# Mutating a nanobody against immunity protein Imm1

Target, Imm1 from Allokutzneria: MVVKINSFRGGQEDPHAMTSVDVSYRSQVNGKWLEHLERINATLFDRMLAGRLPEVGRHGAIIRHRHRPVDDRDPSERELIFGVRNGRAALYYTDETGAWYSRGPTPASPDELVYADLEFPAHCEISLINLAHALAEFFDTQTRPACVSWQEADF

Starting nanobody: EVQLLESGGGEVQPGGSLRLSCAASGFKFRHATMSWYRQAPGKQREWVSTIRLLNFTYYAESVKGRFTISRDNAKNTLYLQMSSLRAEDTAVYYCAARVPRRSLGKMVRYWGQGTLVTVKP

Modelled complex:
């Protein structure tokens, strides 16, 4: 059965209405690392949000909208990186104006601030529900999700 | 201050290989998106490859399968392994880093001075 990509998102008929994202993540099977690149449309993205976030985010995941054709410049891309650990999540967002970590209400232990192989600030954790909302908003808007709180990175 | 210092350029025969290095300092290397660009004589600078957080890699179609980007976070060094080199790969190769700068209110792209790769005809 060949997976079909939906040609349009509802309500938009312009040349940019066909939305897909690249989801890059790693998994470990029988002690071996596997690298995944999934190019998915809205239907498959919604399925990921519904049941795959702990799996996809276990070792960190990058979600990005598809970059320009290969003869273009390095995509000045808006990326959302997330990790999931013990039912909690953390987000890292970048665009041309800066970089941000998610901000949540409760500090995590210093020993638990590594998500997606990155060190996060202590108040970085959000719920899986809020992760799903943020990822859905990013899919739809290609901008930093407003539905979660953020703190600015400077390194 | 951000510094990016490329090395490893030189002359090579068609089909040959070279490994470029870029030594980086002045920012959190592990957190940065690192890229290689190149500029051939008389042409605009073009993107070659990017390594992002989590070490996921991306390549321009013209180099895919021939070039490999990597980095060593312990040594703050970015690499480009080039193989199956062709005349059209002749260019000055630049290391680039994207670094958030709150004082400037933007993500800033820093550049090295470049290293010349010449593939003989």
């Amino acid at each position: 059965m060949v997976v079909k990509i939906n040609s349009f998102r509802g309500g938009q008929e312009d040349p940019h209405a066909m939305t897909s994202v690249d989801v890059s993540y790693r998994s470990q099977v029988n002690g071996k690392w596997l690298e995944h690149l999934e190019r998915i449309n809205a239907t498959l993205f919604d399925r990921m949000l519904a049941g795959r976030l702990p799996e996809v985010g276990r070792h960190g995941a990058i979600i990005r909208h598809r970059h320009r054709p290969v003869d273009d410049r390095d995509p000045s891309e808006r990326e959302l990186i997330f990790g999931v650990r013990n039912g909690r999540a953390a987000l890292y967002y970048t665009d041309e104006t800066g970089a941000w970590y998610s901000r949540g209400p409760t500090p995590a232990s210093p020993d638990e601030l590594v998500y997606a192989d990155l060190e996060f600030p202590a108040h970085c954790e959000i719920s899986l529900i809020n992760l799903a909302h943020a990822l859905a908003e990013f899919f739809d808007t290609q901008t930093r999700p407003a539905c979660v709180s953020w703190q600015e990175a400077d390194f | 201050e951000v510094q990016l210092l490329e090395s490893g350029g030189g002359e090579v025969q068609p089909g040959g290989s070279l490994r470029l290095s870029c030594a980086a300092s002045g920012f959190k290397f592990r957190h940065a998106t690192m890229s290689w660009y190149r500029q051939a004589p008389g042409k605009q600078r073009e993107w070659v490859s990017t390594i992002r957080l989590l070490n996921f890699t991306y390549y321009a179609e013209s180099v895919k399968g021939r070039f490999t980007i990597s980095r060593d976070n312990a040594k703050n060094t970015l690499y480009l392994q080039m193989s199956s080199l062709r005349a059209e790969d002749t260019a000055v190769y630049y290391c680039a880093a994207r670094v958030p700068r709150r004082s400037l209110g933007k993500m800033v792209r820093y550049w090295g001075q470049g290293t010349l790769v010449t593939v003989k005809p």

The site spanned several strands and their neighboring loops. The binder's CDR2 laid Leu53, Leu54 and Phe56 across a patch containing target Tyr25, Ile62, Ile81 and Tyr92. CDR1 met target Asp117 and Leu118, while CDR3 reached target Glu96 and the acidic tail ending in Phe155.

All structures and binding outcomes here were computed predictions, and none was measured experimentally.

## 1. H31F+L54Y+G105Q

H31F+L54Y+G105Q ranked lower than the starting design. Binder Phe31 still lay against target Leu118 and Phe155 but could not keep histidine's hydrogen bond to target Tyr101. Although binder Tyr54 gained a bond to the target Ala116 backbone, a salt bridge to target Asp117 disappeared. The polar losses may have outweighed the gains.

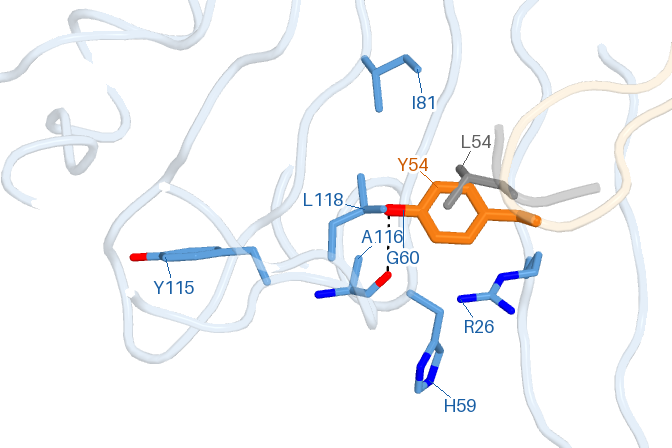
L54Y near target Arg26, Ala116 and Leu118, with the old side chain gray, the new one orange and target residues blue. Here and below, any dashes link polar atoms that lie close in one sampled model; only those that persist from model to model count as bonds in the text.

## 2. F56R+K106V+M107N

F56R+K106V+M107N ranked far lower than the start. No reliable complex emerged, so the new contacts were unknown. Binder Phe56 had covered target Tyr25 and Ile62, and binder Met107 had rested on target Glu96 and Gly98. Charged or polar replacements plausibly spoiled that packing.

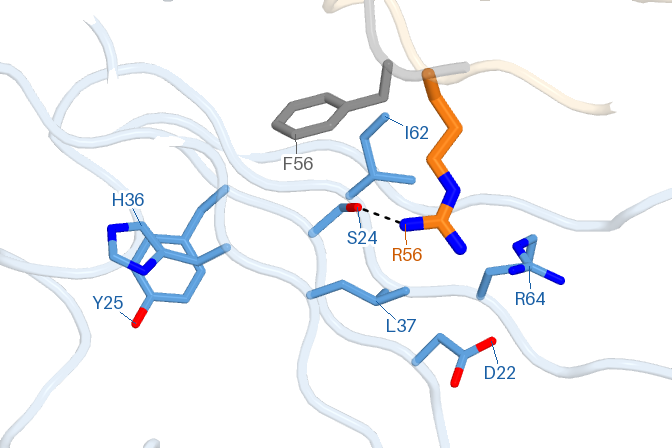
F56R beside target Tyr25, Leu37 and Ile62.

## 3. H31N+R102K

H31N+R102K ranked higher and became the best design so far. Binder Asn31 kept the bond to target Tyr101 and added one to the target Glu119 backbone, as suits an amide that both donates and accepts hydrogen bonds. Binder Lys102 stayed against target Glu152 and Asp154, without arginine's salt bridge. Either mutation could have supplied the gain.

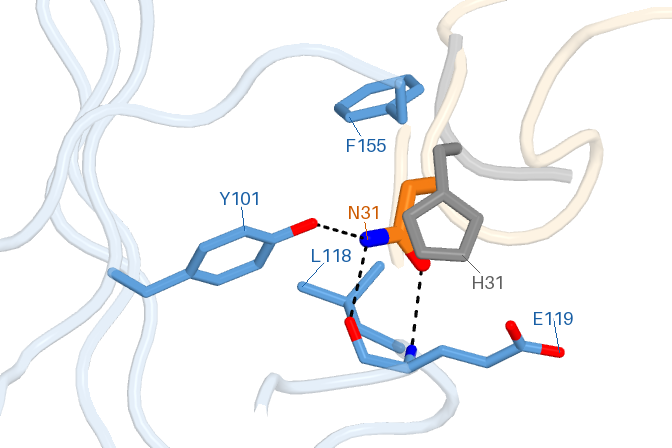
H31N among target Tyr101, Leu118, Glu119 and Phe155.

## 4. R30Q+K102R+G105D

With R30Q+K102R+G105D, the design ranked lower than design 3. Binder Gln30 gave up salt bridges to target Asp117 and Glu119, and binder Asp105 brought a negative charge near target Glu152. Both probably suited this acidic surface poorly, despite a new bridge from binder Arg102 to target Asp154.

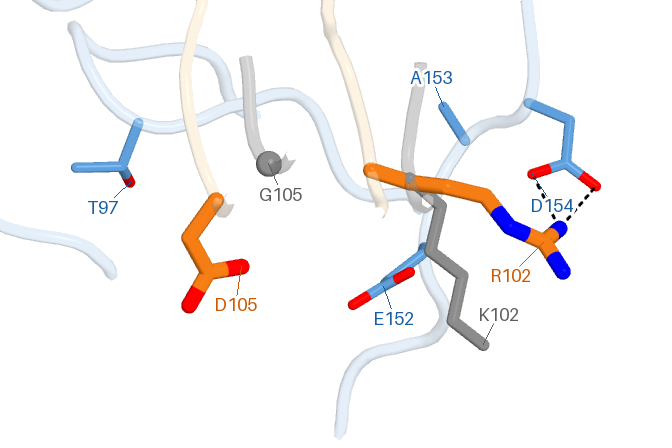
K102R and G105D near target Thr97, Glu152 and Asp154.

## 5. P100S+G105K+M107D

P100S+G105K+M107D ranked far lower than design 3. The binder could not be placed with confidence. Its Pro100 had nestled against target Ala99, Ala153 and Phe155, so serine may have loosened the loop, while binder Asp107 may have been repelled by target Glu96.

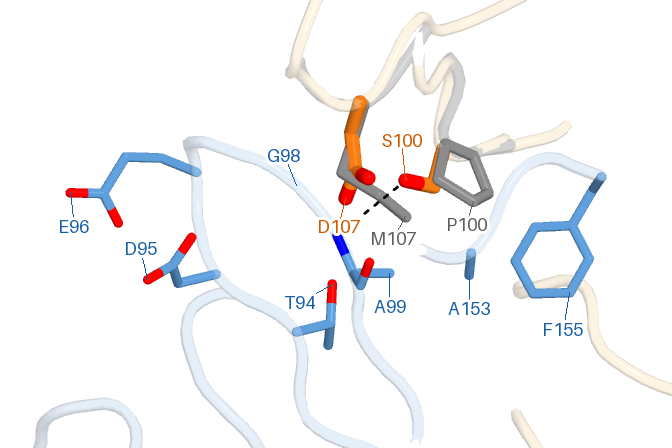
P100S and M107D with target Glu96, Ala99 and Phe155.

## 6. P100L

On its own, P100L ranked far lower than design 3. Binder Leu100 still touched target Phe155 but left target Ala99 and Ala153, and its loop neighbors lost contacts with the tail. Hydrophobicity was evidently insufficient, suggesting that proline's compact, rigid ring mattered.

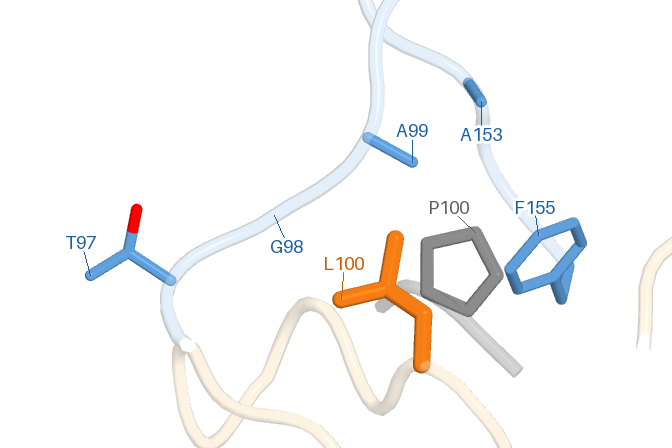
P100L beside target Ala99, Ala153 and Phe155.

## 7. G105K

G105K ranked about level with design 3 and was not kept. Like glycine, binder Lys105 only grazed target Thr97, so its charge apparently found no use. Contacts lost elsewhere had little effect.

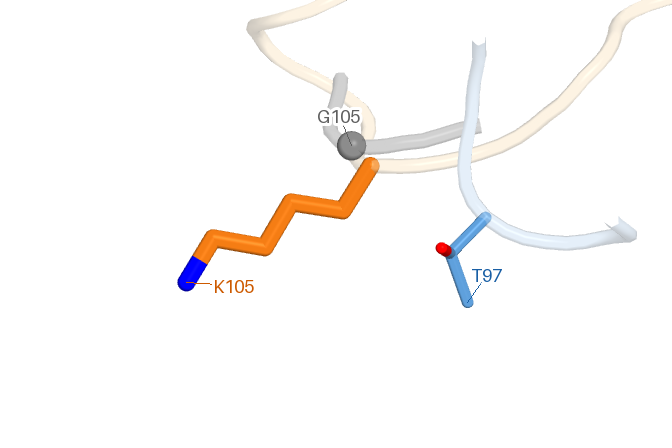
G105K next to target Thr97.

## 8. Y58D

Y58D ranked higher than design 3 and was carried forward. Binder Tyr58 had leaned on target Pro75, and aspartate preserved that contact while adding a salt bridge to target Arg64. That arginine had started out close to binder Arg52, so an acid here may also have eased their repulsion.

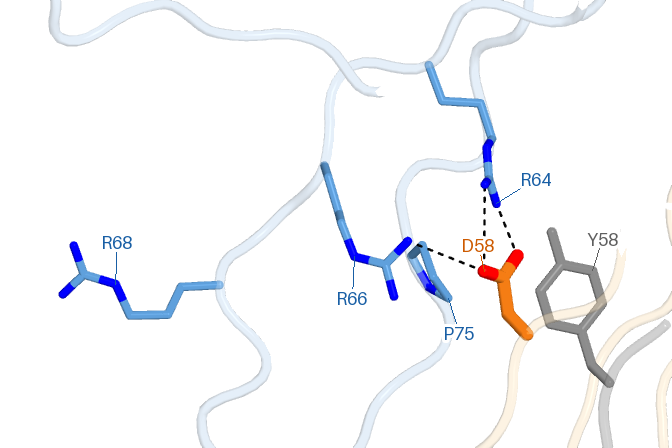
Y58D near target Arg64, Arg66 and Pro75.

## 9. L54I

L54I left the ranking essentially unchanged, and design 8 stayed in place. Binder Ile54 retained leucine's contacts, including target Gly60, Ala61 and Ala116, and added target Ile62. The patch seemed to accept either branched aliphatic shape.

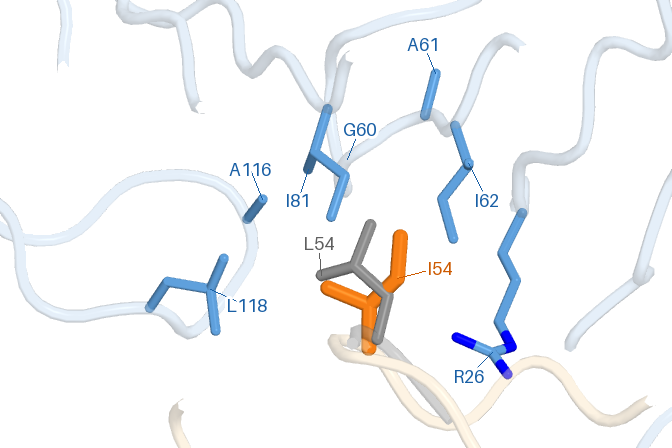
L54I among target Gly60, Ala61, Ile62 and Ala116.

## 10. T50R+K106N

T50R+K106N ranked lower than design 8. Binder Thr50 had hydrogen-bonded to target Asp74, whereas the longer arginine bonded to the target Pro75 backbone and formed no salt bridge. Binder position 106 also lost its backbone bond to target Thr97. Either loss could have contributed.

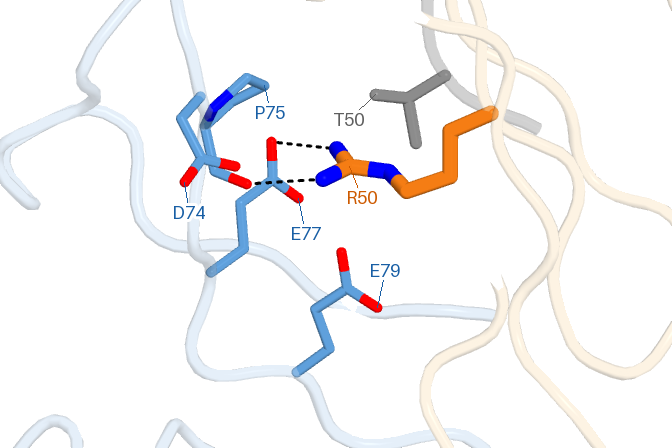
T50R with target Asp74, Pro75 and Glu79.

## 11. A32S+D58E+R98L

A32S+D58E+R98L ranked higher, replacing design 8 as the best design so far. Binder Glu58 kept the bridge to target Arg64, binder Ser32 brushed target Phe155, and binder Leu98 lost arginine's bond to the target Asp95 backbone. These changes did not readily explain the gain, though renewed CDR1 contacts with target Asp117, Leu118 and Glu119 may have helped.

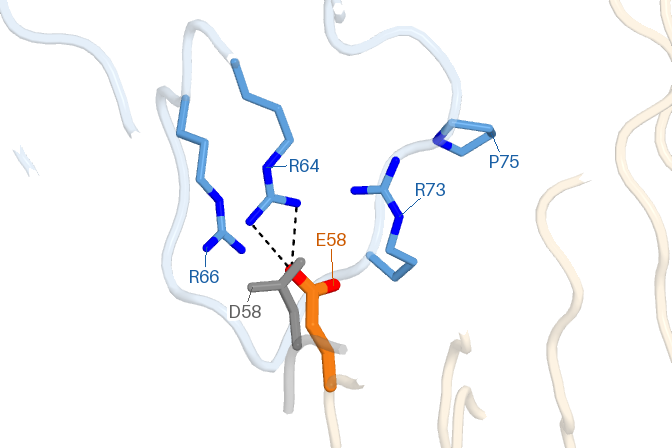
D58E near target Arg64, Arg73 and Pro75.

## 12. G105K

Added to design 11, G105K ranked about the same and was set aside. The binder's lysine merely skimmed target Glu96 and Thr97, again suggesting a tolerant position at the interface's edge.

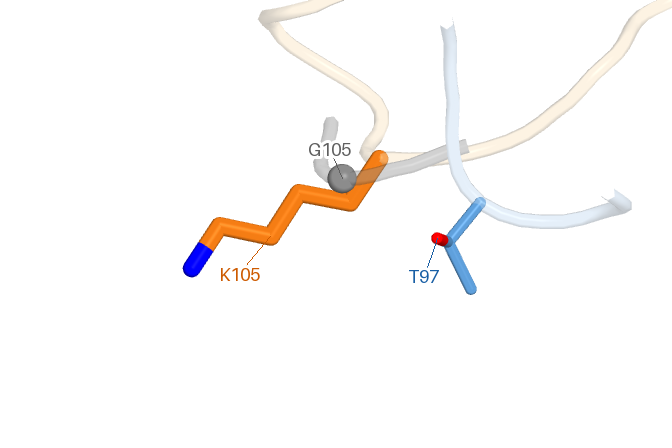
G105K beside target Thr97.

## 13. L98W+G105H+M107L

L98W+G105H+M107L roughly tied with design 11 and was not adopted. Binder Trp98 gained contact with target Pro75, while binder His105 remained peripheral. Binder Leu107 shifted its packing from target Gly98 to Glu96 and kept the backbone bond there, so leucine appeared a workable substitute for methionine.

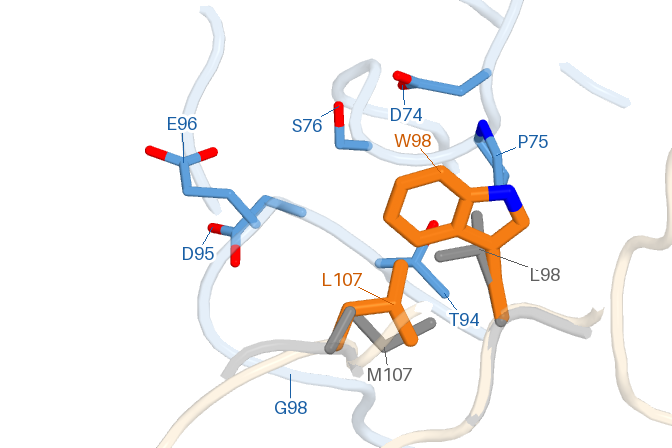
M107L and L98W with target Pro75, Glu96 and Gly98.

## 14. N55G+E58D+K102R

N55G+E58D+K102R ranked lower than design 11. Binder Gly55 kept the backbone bond to target Arg26, binder Asp58 still paired with target Arg64, and binder Arg102 traded a backbone bond to target Asp154 for a bridge to target Glu152. Packing on target Leu37 and Arg73 was lost elsewhere, but no clear cause stood out.

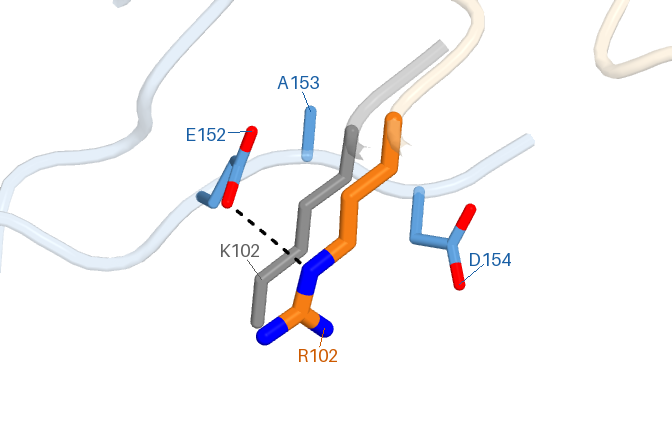
K102R beside target Glu152, Ala153 and Asp154.

## 15. R30Y+S32R+F56L

Against design 11, R30Y+S32R+F56L ranked far lower. Binder Leu56 held on to target Arg26 and Ile62 but no longer reached target Ser24, Tyr25, Glu35 or Leu37. Binder Tyr30 lost the bridge to target Asp117. Together these losses probably outweighed a new bond from binder Arg32 to the target Asp154 backbone.

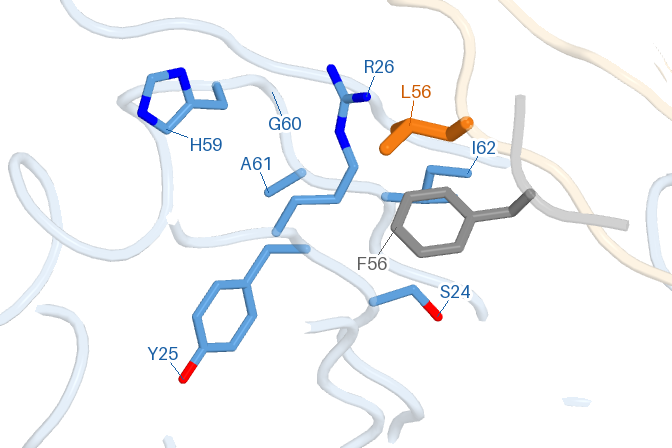
F56L among target Ser24, Tyr25, Arg26 and Ile62.

## 16. E58D+G105K+R109E

E58D+G105K+R109E ranked lower than design 11. Binder Glu109 gained a salt bridge to target Arg73, but the shorter binder Asp58 touched target Val70 instead of pairing with target Arg64. Since G105K alone had been neutral, the other two mutations were the likelier causes.

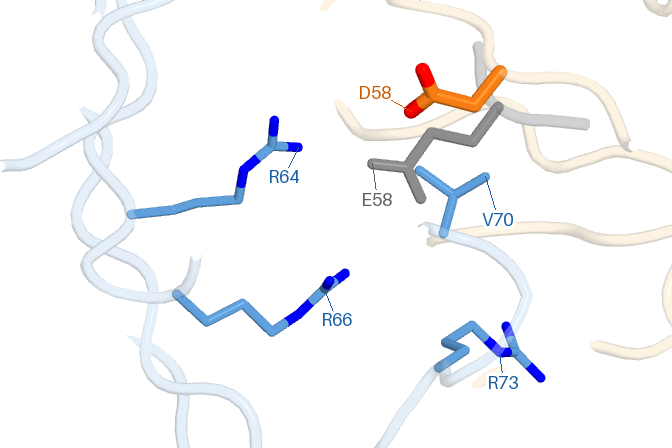
E58D near target Arg64, Val70 and Arg73.

## What the predictions favored

Design 11 was the best overall and ranked far higher than the start, with a confidently modelled interface. It carried H31N+A32S+Y58E+R98L+R102K.

Final nanobody: EVQLLESGGGEVQPGGSLRLSCAASGFKFRNSTMSWYRQAPGKQREWVSTIRLLNFTEYAESVKGRFTISRDNAKNTLYLQMSSLRAEDTAVYYCAALVPRKSLGKMVRYWGQGTLVTVKP

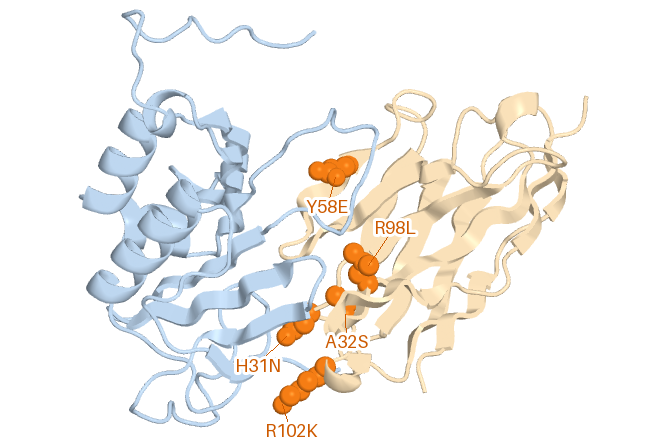
The final complex, with the target pale blue, the binder pale orange and side chains that differ from the start as orange spheres.

The predictions favored a hydrophobic center, with binder Leu53, leucine or isoleucine at 54, and the broad ring of Phe56 covering the target's strands. In CDR3 they favored proline at 100 against the target's tail and a nonpolar side chain at 107.

Around that center, they favored matching the local charge: an acid at binder position 58 facing target Arg64, and binder Arg30 facing target Asp117. Binder Asn31, Lys102 and glutamate rather than aspartate at 58 accompanied higher rankings, although none was tested alone.

The clearest change to avoid was replacing binder Pro100 with leucine. Combinations that removed binder Phe56, Arg30 or Thr50, or made position 107 polar, also ranked lower. Lysine at binder position 105 was tolerated but added nothing to predicted binding.